The target is a MIP18 family-like domain-containing protein from Bacteroidota.

Target sequence: MIISLTEPYSNEKLKAQQALYNVIDPELFVNVVDLGLIYEIAFGDDDSISVTMTLSTPHCPMGEAITNGVKNALEMTFPGKKADINLTFDPPWSFEMLTEEGRAQLGV

Starting nanobody, numbered sequentially along the chain: EVQLVESGGGLVQTGDSLRLSCAASGSSFSINSYAWFRQAPGKQRELVARVSSEGSTLYADFAKVRFTISRDTAKQTVYLQMSSLRPEDTAVYYCAVGNSVSVYWGQGTQVTVSS

Structure prediction before any mutation:
């Protein structure tokens, strides 16, 4: 995910991305940012955080752990805000979504 | 709640071997994946090796030849066999367990490799 320094809430989005590096997929043990699972983070004027994200497969058995990890990390980082997870599979995840670091950690 | 206890760390010499163990206890869960991470002073924590819930393994490049991850599913224990140790392997080694609820971390065990 790329964050422009001039877009609305850019500082909050950068802080959120940094926090999400600590959220690790419990099967792959790679953080959700380097896995390319995070499509968008949006901050609302009503103390809301909306995360659009995916999983590597629609039936990932670790899916709840991953989405709860994202929610909890953001709510700890931004006390008083509520994070909602919008899980999507459009586009479906693929290996092309990995960062260079994610590819290195997975050996692909 | 899951508790993880690492053991097997210590001070060794360059070229020595060492076997780390990590026993998981606490809440019941039927599927676990395991990993070893390490963190040297002033560096970020890095993956050493993992074994998936289905038994497949993956190693960091520095570990591929010299280290072996294994597990005993009945004892909920993961091992890291380290051979040909080098001073750059000096770090706190952490085990991690992943399941459908969360990732859980041990307190870490110090491995120090002297020249």
């Amino acid at each position: 995910m790329i964050i422009s320094l001039t877009e609305p809430y850019s500082n909050e989005k950068l802080k959120a991305q940094q926090a999400l590096y600590n959220v690790i997929d419990p099967e792959l043990f790679v953080n959700v940012v380097d896995l390319g699972l995070i499509y968008e983070i949006a901050f609302g004027d009503d103390d809301s955080i909306s995360v659009t994200m995916t999983l590597s497969t629609p039936h990932c058995p670790m899916g709840e752990a991953i989405t709860n990890g994202v929610k909890n990390a953001l709510e700890m980082t931004f006390p008083g805000k509520k994070a909602d997870i919008n899980l999507t599979f459009d586009p479906p995840w693929s290996f092309e979504m990995l960062t260079e670091e994610g590819r290195a950690q997975l050996g692909v | 709640e899951v508790q993880l206890v690492e053991s097997g760390g210590g001070l060794v010499q360059t070229g020595d071997s060492l076997r780390l163990s990590c026993a998981a206890s606490g809440s019941s869960f039927s599927i676990n994946s395991y990993a070893w991470f390490r963190q040297a002073p002033g560096k970020q924590r890095e993956l050493v090796a993992r074994v998936s819930s289905e038994g497949s393994t993956l190693y960091a490049d520095f570990a591929k030849v010299r280290f072996t991850i294994s597990r005993d599913t009945a004892k909920q224990t993961v091992y890291l066999q380290m051979s040909s140790l080098r001073p750059e392997d000096t770090a706190v080694y952490y085990c991690a367990v992943g399941n459908s609820v969360s990732v859980y971390w041990g307190q870490g065990t110090q491995v120090t490799v002297s020249s």

All structures and binding changes here are computed, reflecting how a predictive model judges each variant's interface, and none has been measured.

Problem. Is V103A, in the binder's CDR3, predicted to improve on the starting design?

Solution. No, it is a large step backward. V103 rests against the target's loop residues I24 and P26, and with alanine there the complex cannot be modelled reliably. Valine's branched side chain probably supplies hydrophobic contact that a methyl group cannot. The starting sequence remains the working design.

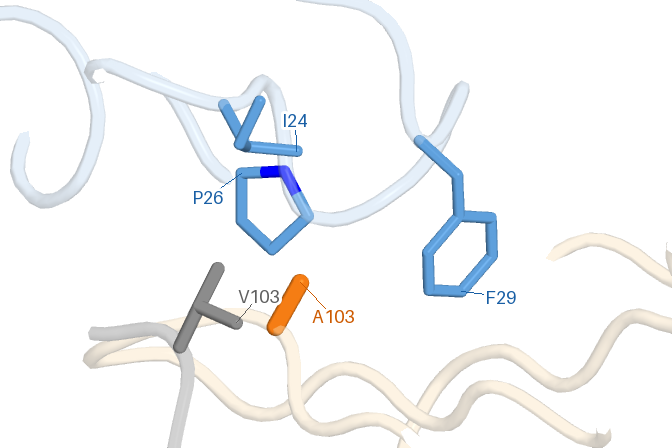
V103A beside target I24, P26 and F29, with the old side chain gray, the new one orange and target residues blue. These views use one predicted model apiece and draw its polar contacts as dashes; the description keeps to bonds found in a majority of the models.

Problem. Suppose we need predicted binding at least as good as the working design's. Does L58F, in CDR2, clear that bar?

Solution. Yes, and it surpasses it. L58 lies against L106 in a target helix, while F58 extends across Q105, L106 and G107. The broad aromatic ring seems to cover this patch better. Hydrogen bonds also appear from binder S33 to target E27, and from binder R50 to the backbone of target L28 and Q105. L58F joins the working design.

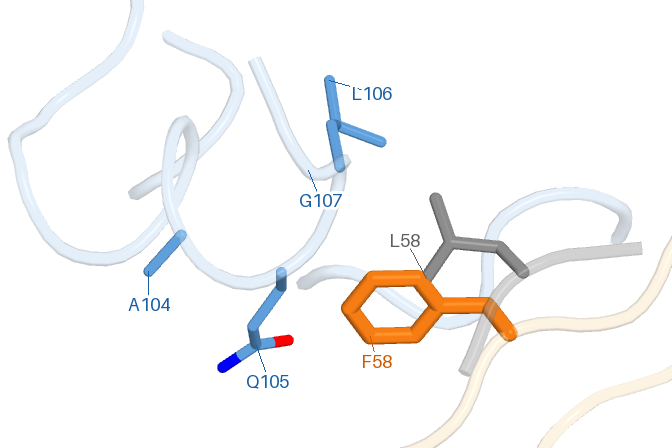
L58F with target A104, Q105, L106 and G107.

Problem. Does G98N, in CDR3, raise predicted affinity?

Solution. No, it lowers it sharply. G98 only grazes the target's P26 and F29, yet the asparagine variant has no dependable binding geometry. Glycine may let the loop sit close to the target, or adopt a backbone shape that other residues resist.

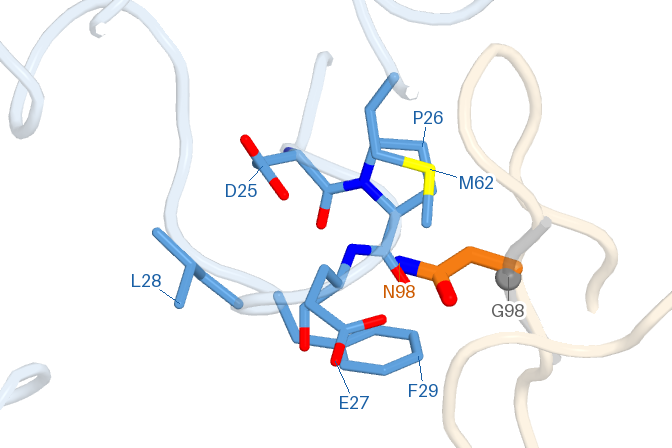
G98N laid onto the earlier design's pose, near target D25 to F29 and M62.

Problem. Is G98M+S102D, both in CDR3, expected to bind better than the working design?

Solution. No, far worse. G98 skims the target's P26 and F29, and S102 skims P26 and A65. After the replacements, the binder cannot be placed with confidence. Losing glycine could suffice, as G98N suggests, but the effect of the new negative charge cannot be separated out.

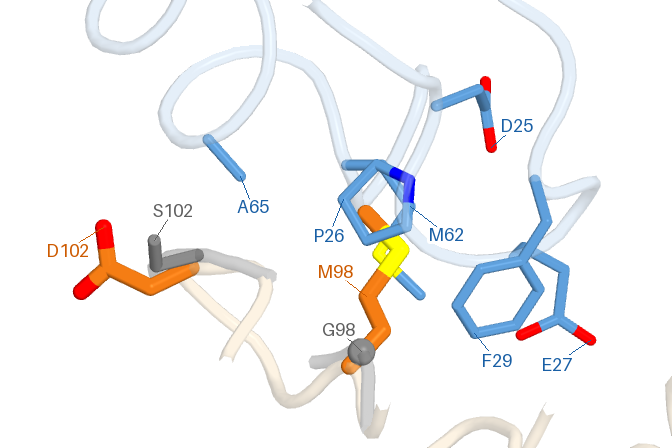
G98M+S102D laid onto the earlier design's pose, near target P26, E27, F29, M62 and A65.

Problem. Does G98I at least match the working design's predicted binding?

Solution. No, it falls far short. Glycine's light contact with target P26 and F29 again gives way to an uncertain complex. Polar, flexible and branched hydrophobic side chains have now all fared badly here, which points to space or backbone shape as the constraint.

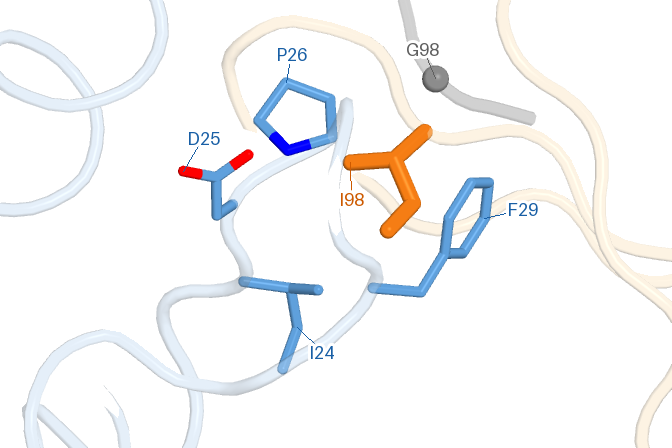
G98I with target I24, D25, P26 and F29.

Problem. Is A35L, in CDR1, a predicted gain in affinity?

Solution. No, it is a large loss. A35 sits against the target's F29, as do binder S33, F37, R50 and A96. With leucine, no convincing complex emerges. The small alanine likely leaves room for the target's ring, and leucine may fill the space that ring needs.

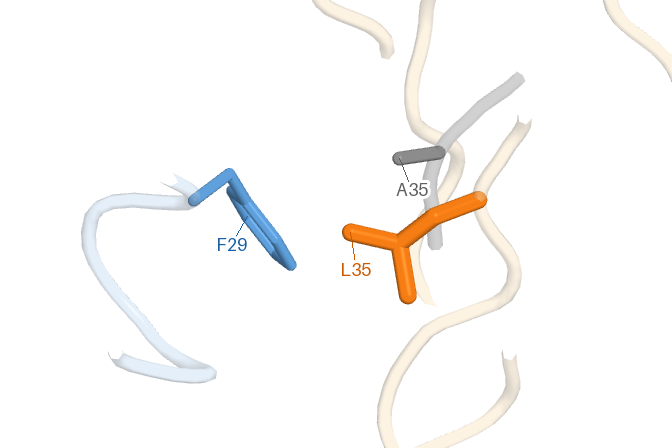
A35L with target F29.

Problem. Is A96I, in CDR3, a predicted improvement on the working design?

Solution. No, it is a step backward. Isoleucine keeps alanine's contact with target F29, but the hydrogen bond from binder S33 to target E27 disappears. The added bulk may shift how the target's loop is seated. The working design keeps A96.

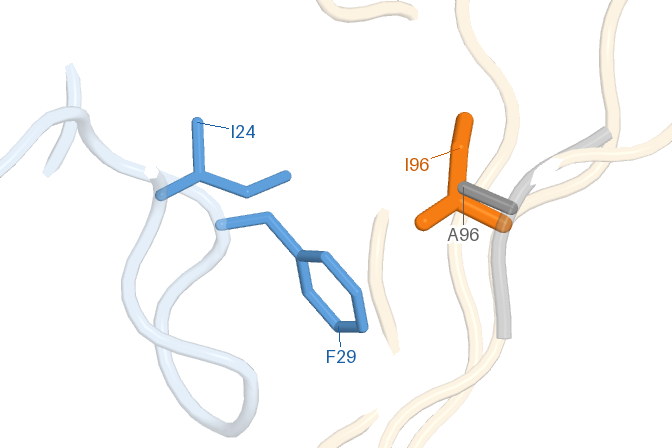
A96I with target I24 and F29.

Problem. Does S100E, in CDR3, meet the standard of the working design?

Solution. Yes, and it is predicted to exceed it. S100 forms a backbone-to-backbone hydrogen bond with A65 in a target helix. E100 gives that up and merely brushes P61, M62 and A65, while binder S33 loses its bond to target E27. These contacts do not explain the gain. S100E is carried forward alongside L58F.

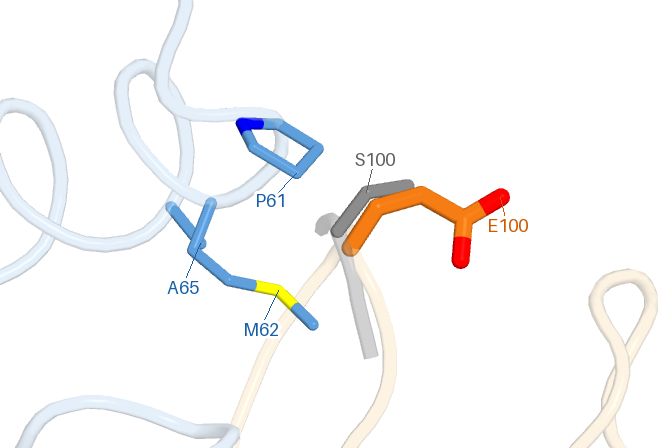
S100E with target P61, M62 and A65.

Problem. Does S33P+S102G, in CDR1 and CDR3 respectively, increase predicted affinity?

Solution. Yes, it does. P33 keeps serine's contact with target E27 and F29 but cannot donate its hydrogen bond to the P26 backbone. G102, like S102, lightly touches target P26 and A65. Binder S53 also loses its hydrogen bonds to E27. Proline may stiffen CDR1 usefully, or glycine may ease CDR3 into place, but neither is isolated here. Both enter the working design.

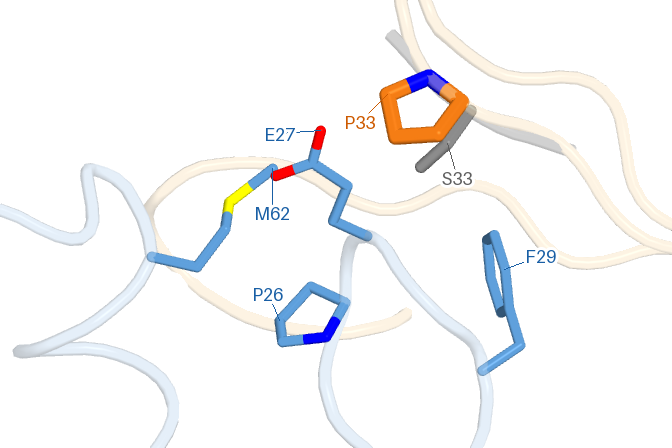
S33P with target P26, E27, F29 and M62.

Problem. Is V101T, in CDR3, expected to improve on the working design?

Solution. No, it is on par. Valine and threonine have similar shapes, and each only grazes target A65, so the new hydroxyl probably matters little. Binder V103 gains contact with target F29 without evident benefit. The working design keeps V101.

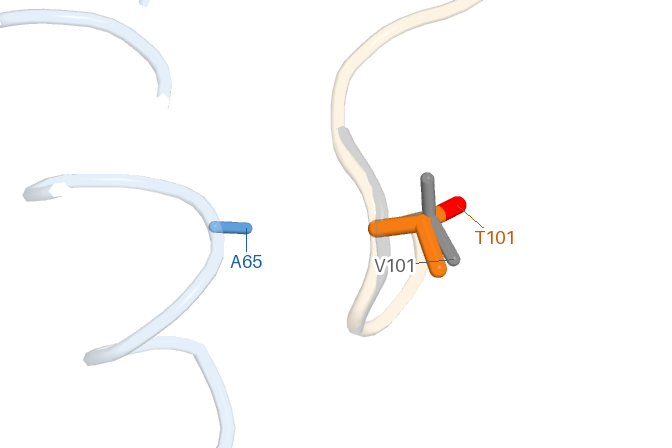
V101T with target A65.

Problem. Is Y34L+R50E, in CDR1 and CDR2 respectively, predicted to bind at least as well as the working design?

Solution. No, it misses by a wide margin. Y34 has only marginal contact with target F29, whereas R50 lies along L28 and F29 and hydrogen-bonds to the backbone of L28 and Q105. The variant has no reliable docked arrangement. Glutamate cannot donate those bonds and may be repelled by the target's nearby E27, though Y34L could also contribute by disturbing the binder's fold.

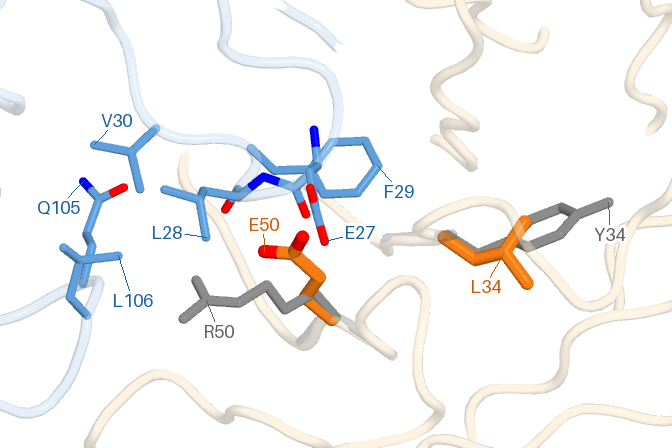
Y34L+R50E laid onto the earlier design's pose, near target E27 to V30, Q105 and L106.

Problem. Does I31D+V101T, in CDR1 and CDR3 respectively, bring a gain in predicted affinity?

Solution. No, it is about unchanged. Neither isoleucine nor aspartate at 31 makes steady contact with the target, and T101 keeps valine's faint contact with target A65. Since V101T alone is neutral, I31D appears neutral too. Neither is retained.

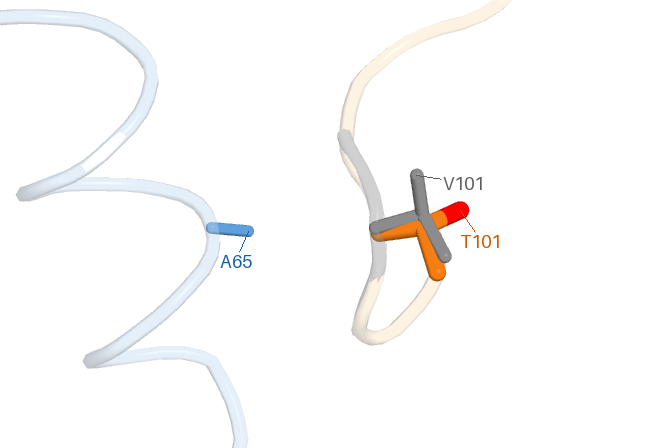
V101T with target A65, in the design that also carries I31D.

Problem. Is P33R+F58L, in CDR1 and CDR2 respectively, a predicted advance on the working design?

Solution. No, it is a setback. R33 keeps proline's contacts with target E27 and F29, reaches M62 and forms a salt bridge with E27, to which binder S53 also bonds again. However, L58 holds only target Q105 and L106, giving up G107, and binder R50 loses its bond to the Q105 backbone. Undoing the helpful L58F plausibly costs something, so arginine's own effect is unresolved.

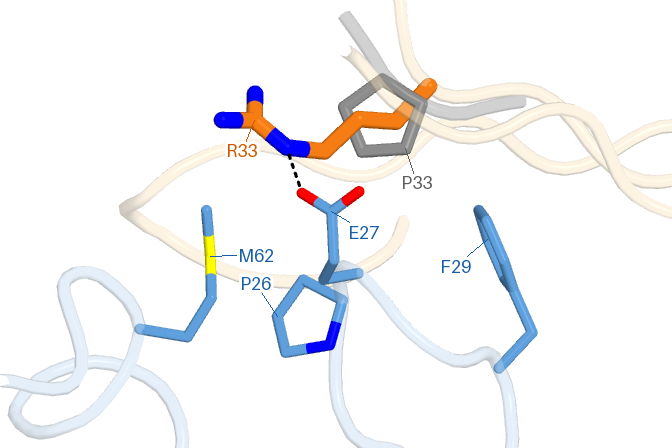
P33R with target P26, E27, F29 and M62.

Problem. Does N99L, in CDR3, maintain the working design's predicted binding?

Solution. No, it falls short. N99 brushes target P26, M62 and A65, and leucine brushes only P26 and M62. Target F29 gains contact with binder V103 but loses it with A96. A hydrophobic residue at this lightly engaged position may shift CDR3 without finding a good surface to rest on.

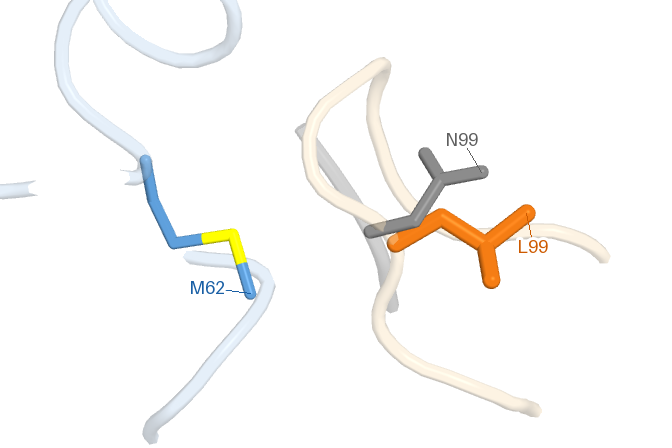
N99L with target M62.

Problem. Does Y59Q, in CDR2, strengthen predicted affinity?

Solution. No, it stays about the same. Although position 59 neighbours the binder's F58, neither tyrosine nor glutamine engages the target consistently, which likely explains the tolerance. The working design keeps Y59.

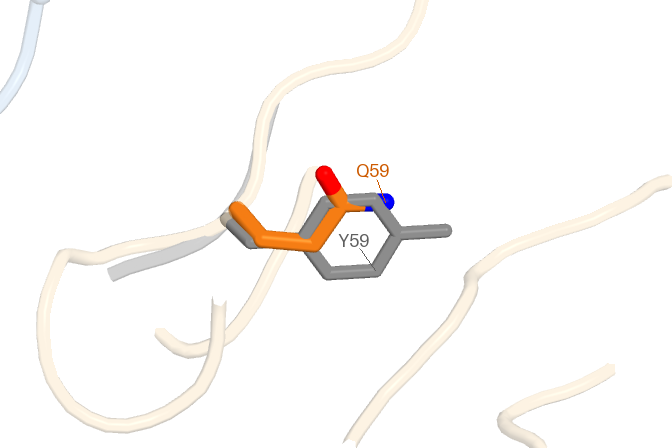
Y59Q, with no target residue close enough to be drawn.

Problem. Is N99W, in CDR3, predicted to outperform the working design?

Solution. No, it is much worse. Despite its size, tryptophan only skims the same target residues as asparagine, P26, M62 and A65, while binder V103 picks up F29. The contacts do not account for so large a drop. Together with N99L, it suggests that this position prefers a smaller, polar side chain.

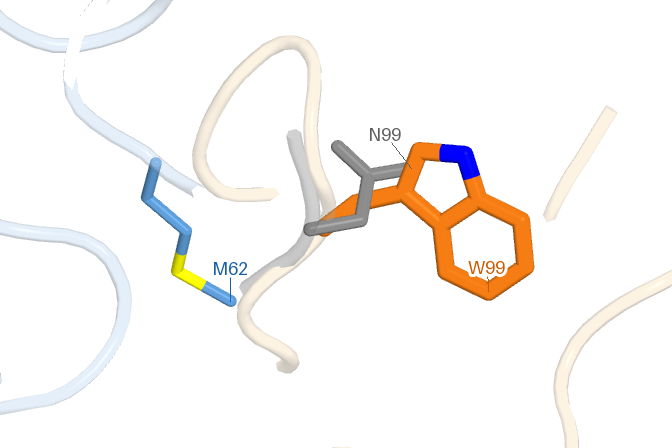
N99W with target M62.

Problem. Does P33S+R50L, in CDR1 and CDR2 respectively, reach the working design's level of predicted binding?

Solution. No, it lands far below. S33 still meets target E27 and F29 and restores the bond to the P26 backbone. L50 keeps arginine's contact with L28 and F29 but cannot bond to the backbone of L28 or Q105. Binder F58 trades target Q105 for F95, N32 meets target M62, and S53 bonds to target E27, suggesting a shifted fit. Losing arginine's bonds is a plausible cause, although proline is removed at the same time.

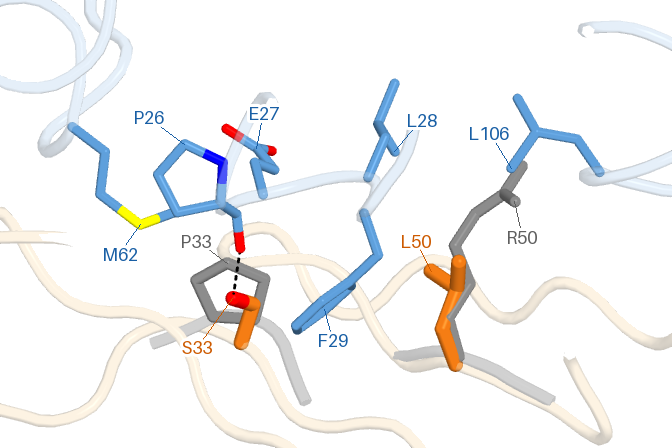
P33S+R50L with the old binder laid onto the new pose, near target P26 to F29, M62 and L106.

Problem. Is P33L, in CDR1, an affinity-raising replacement in the predictions?

Solution. No, it causes a steep decline. P33 fits against target E27 and F29, whereas the leucine variant's placement is uncertain. Size alone is an incomplete explanation, since the R33 design still docks. Leucine may lack proline's backbone restraint while offering none of the polar bonds of serine or arginine.

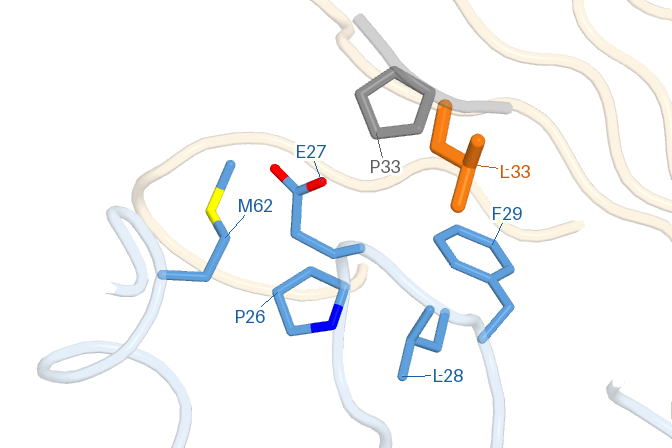
P33L with target P26, E27, L28, F29 and M62.

The best design overall carries S33P+L58F+S100E+S102G. It is predicted to bind far better than the starting nanobody, with a confidently modelled interface.

Final sequence: EVQLVESGGGLVQTGDSLRLSCAASGSSFSINPYAWFRQAPGKQRELVARVSSEGSTFYADFAKVRFTISRDTAKQTVYLQMSSLRPEDTAVYYCAVGNEVGVYWGQGTQVTVSS

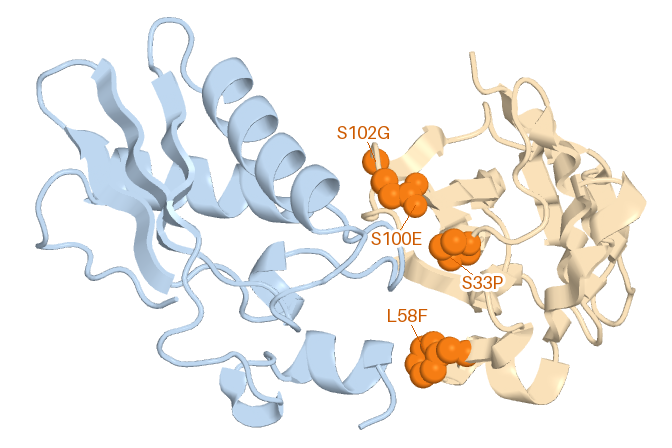
The final complex, with the target pale blue, the binder pale orange and side chains that differ from the start shown as orange spheres.

The predictions favor a binder that cradles the target's loop from I24 to F29. Binder P33, A35, F37, R50 and A96 surround F29, with small side chains preferred at 35 and 96, and V103 supplies a branched hydrophobic contact to I24 and P26. Arginine appears well suited to 50, where it links the target backbone at L28 and Q105, although it was only ever replaced alongside another residue. An aromatic ring at 58 extends the interface over target Q105 to G107.

In CDR3, the predictions favor glycine at 98, asparagine over larger hydrophobic residues at 99, and glutamate over serine at 100, with G102 supported only in combination with P33. Positions 31, 59 and 101 tolerate the replacements tried. The changes to avoid are added bulk at 35, 96, 98 or 99, leucine at 33, trimming V103 and, probably, removing R50. Extra hydrogen bonds or a salt bridge to target E27 do not guarantee better predicted binding, and preserving the close fit around F29 seems to matter more.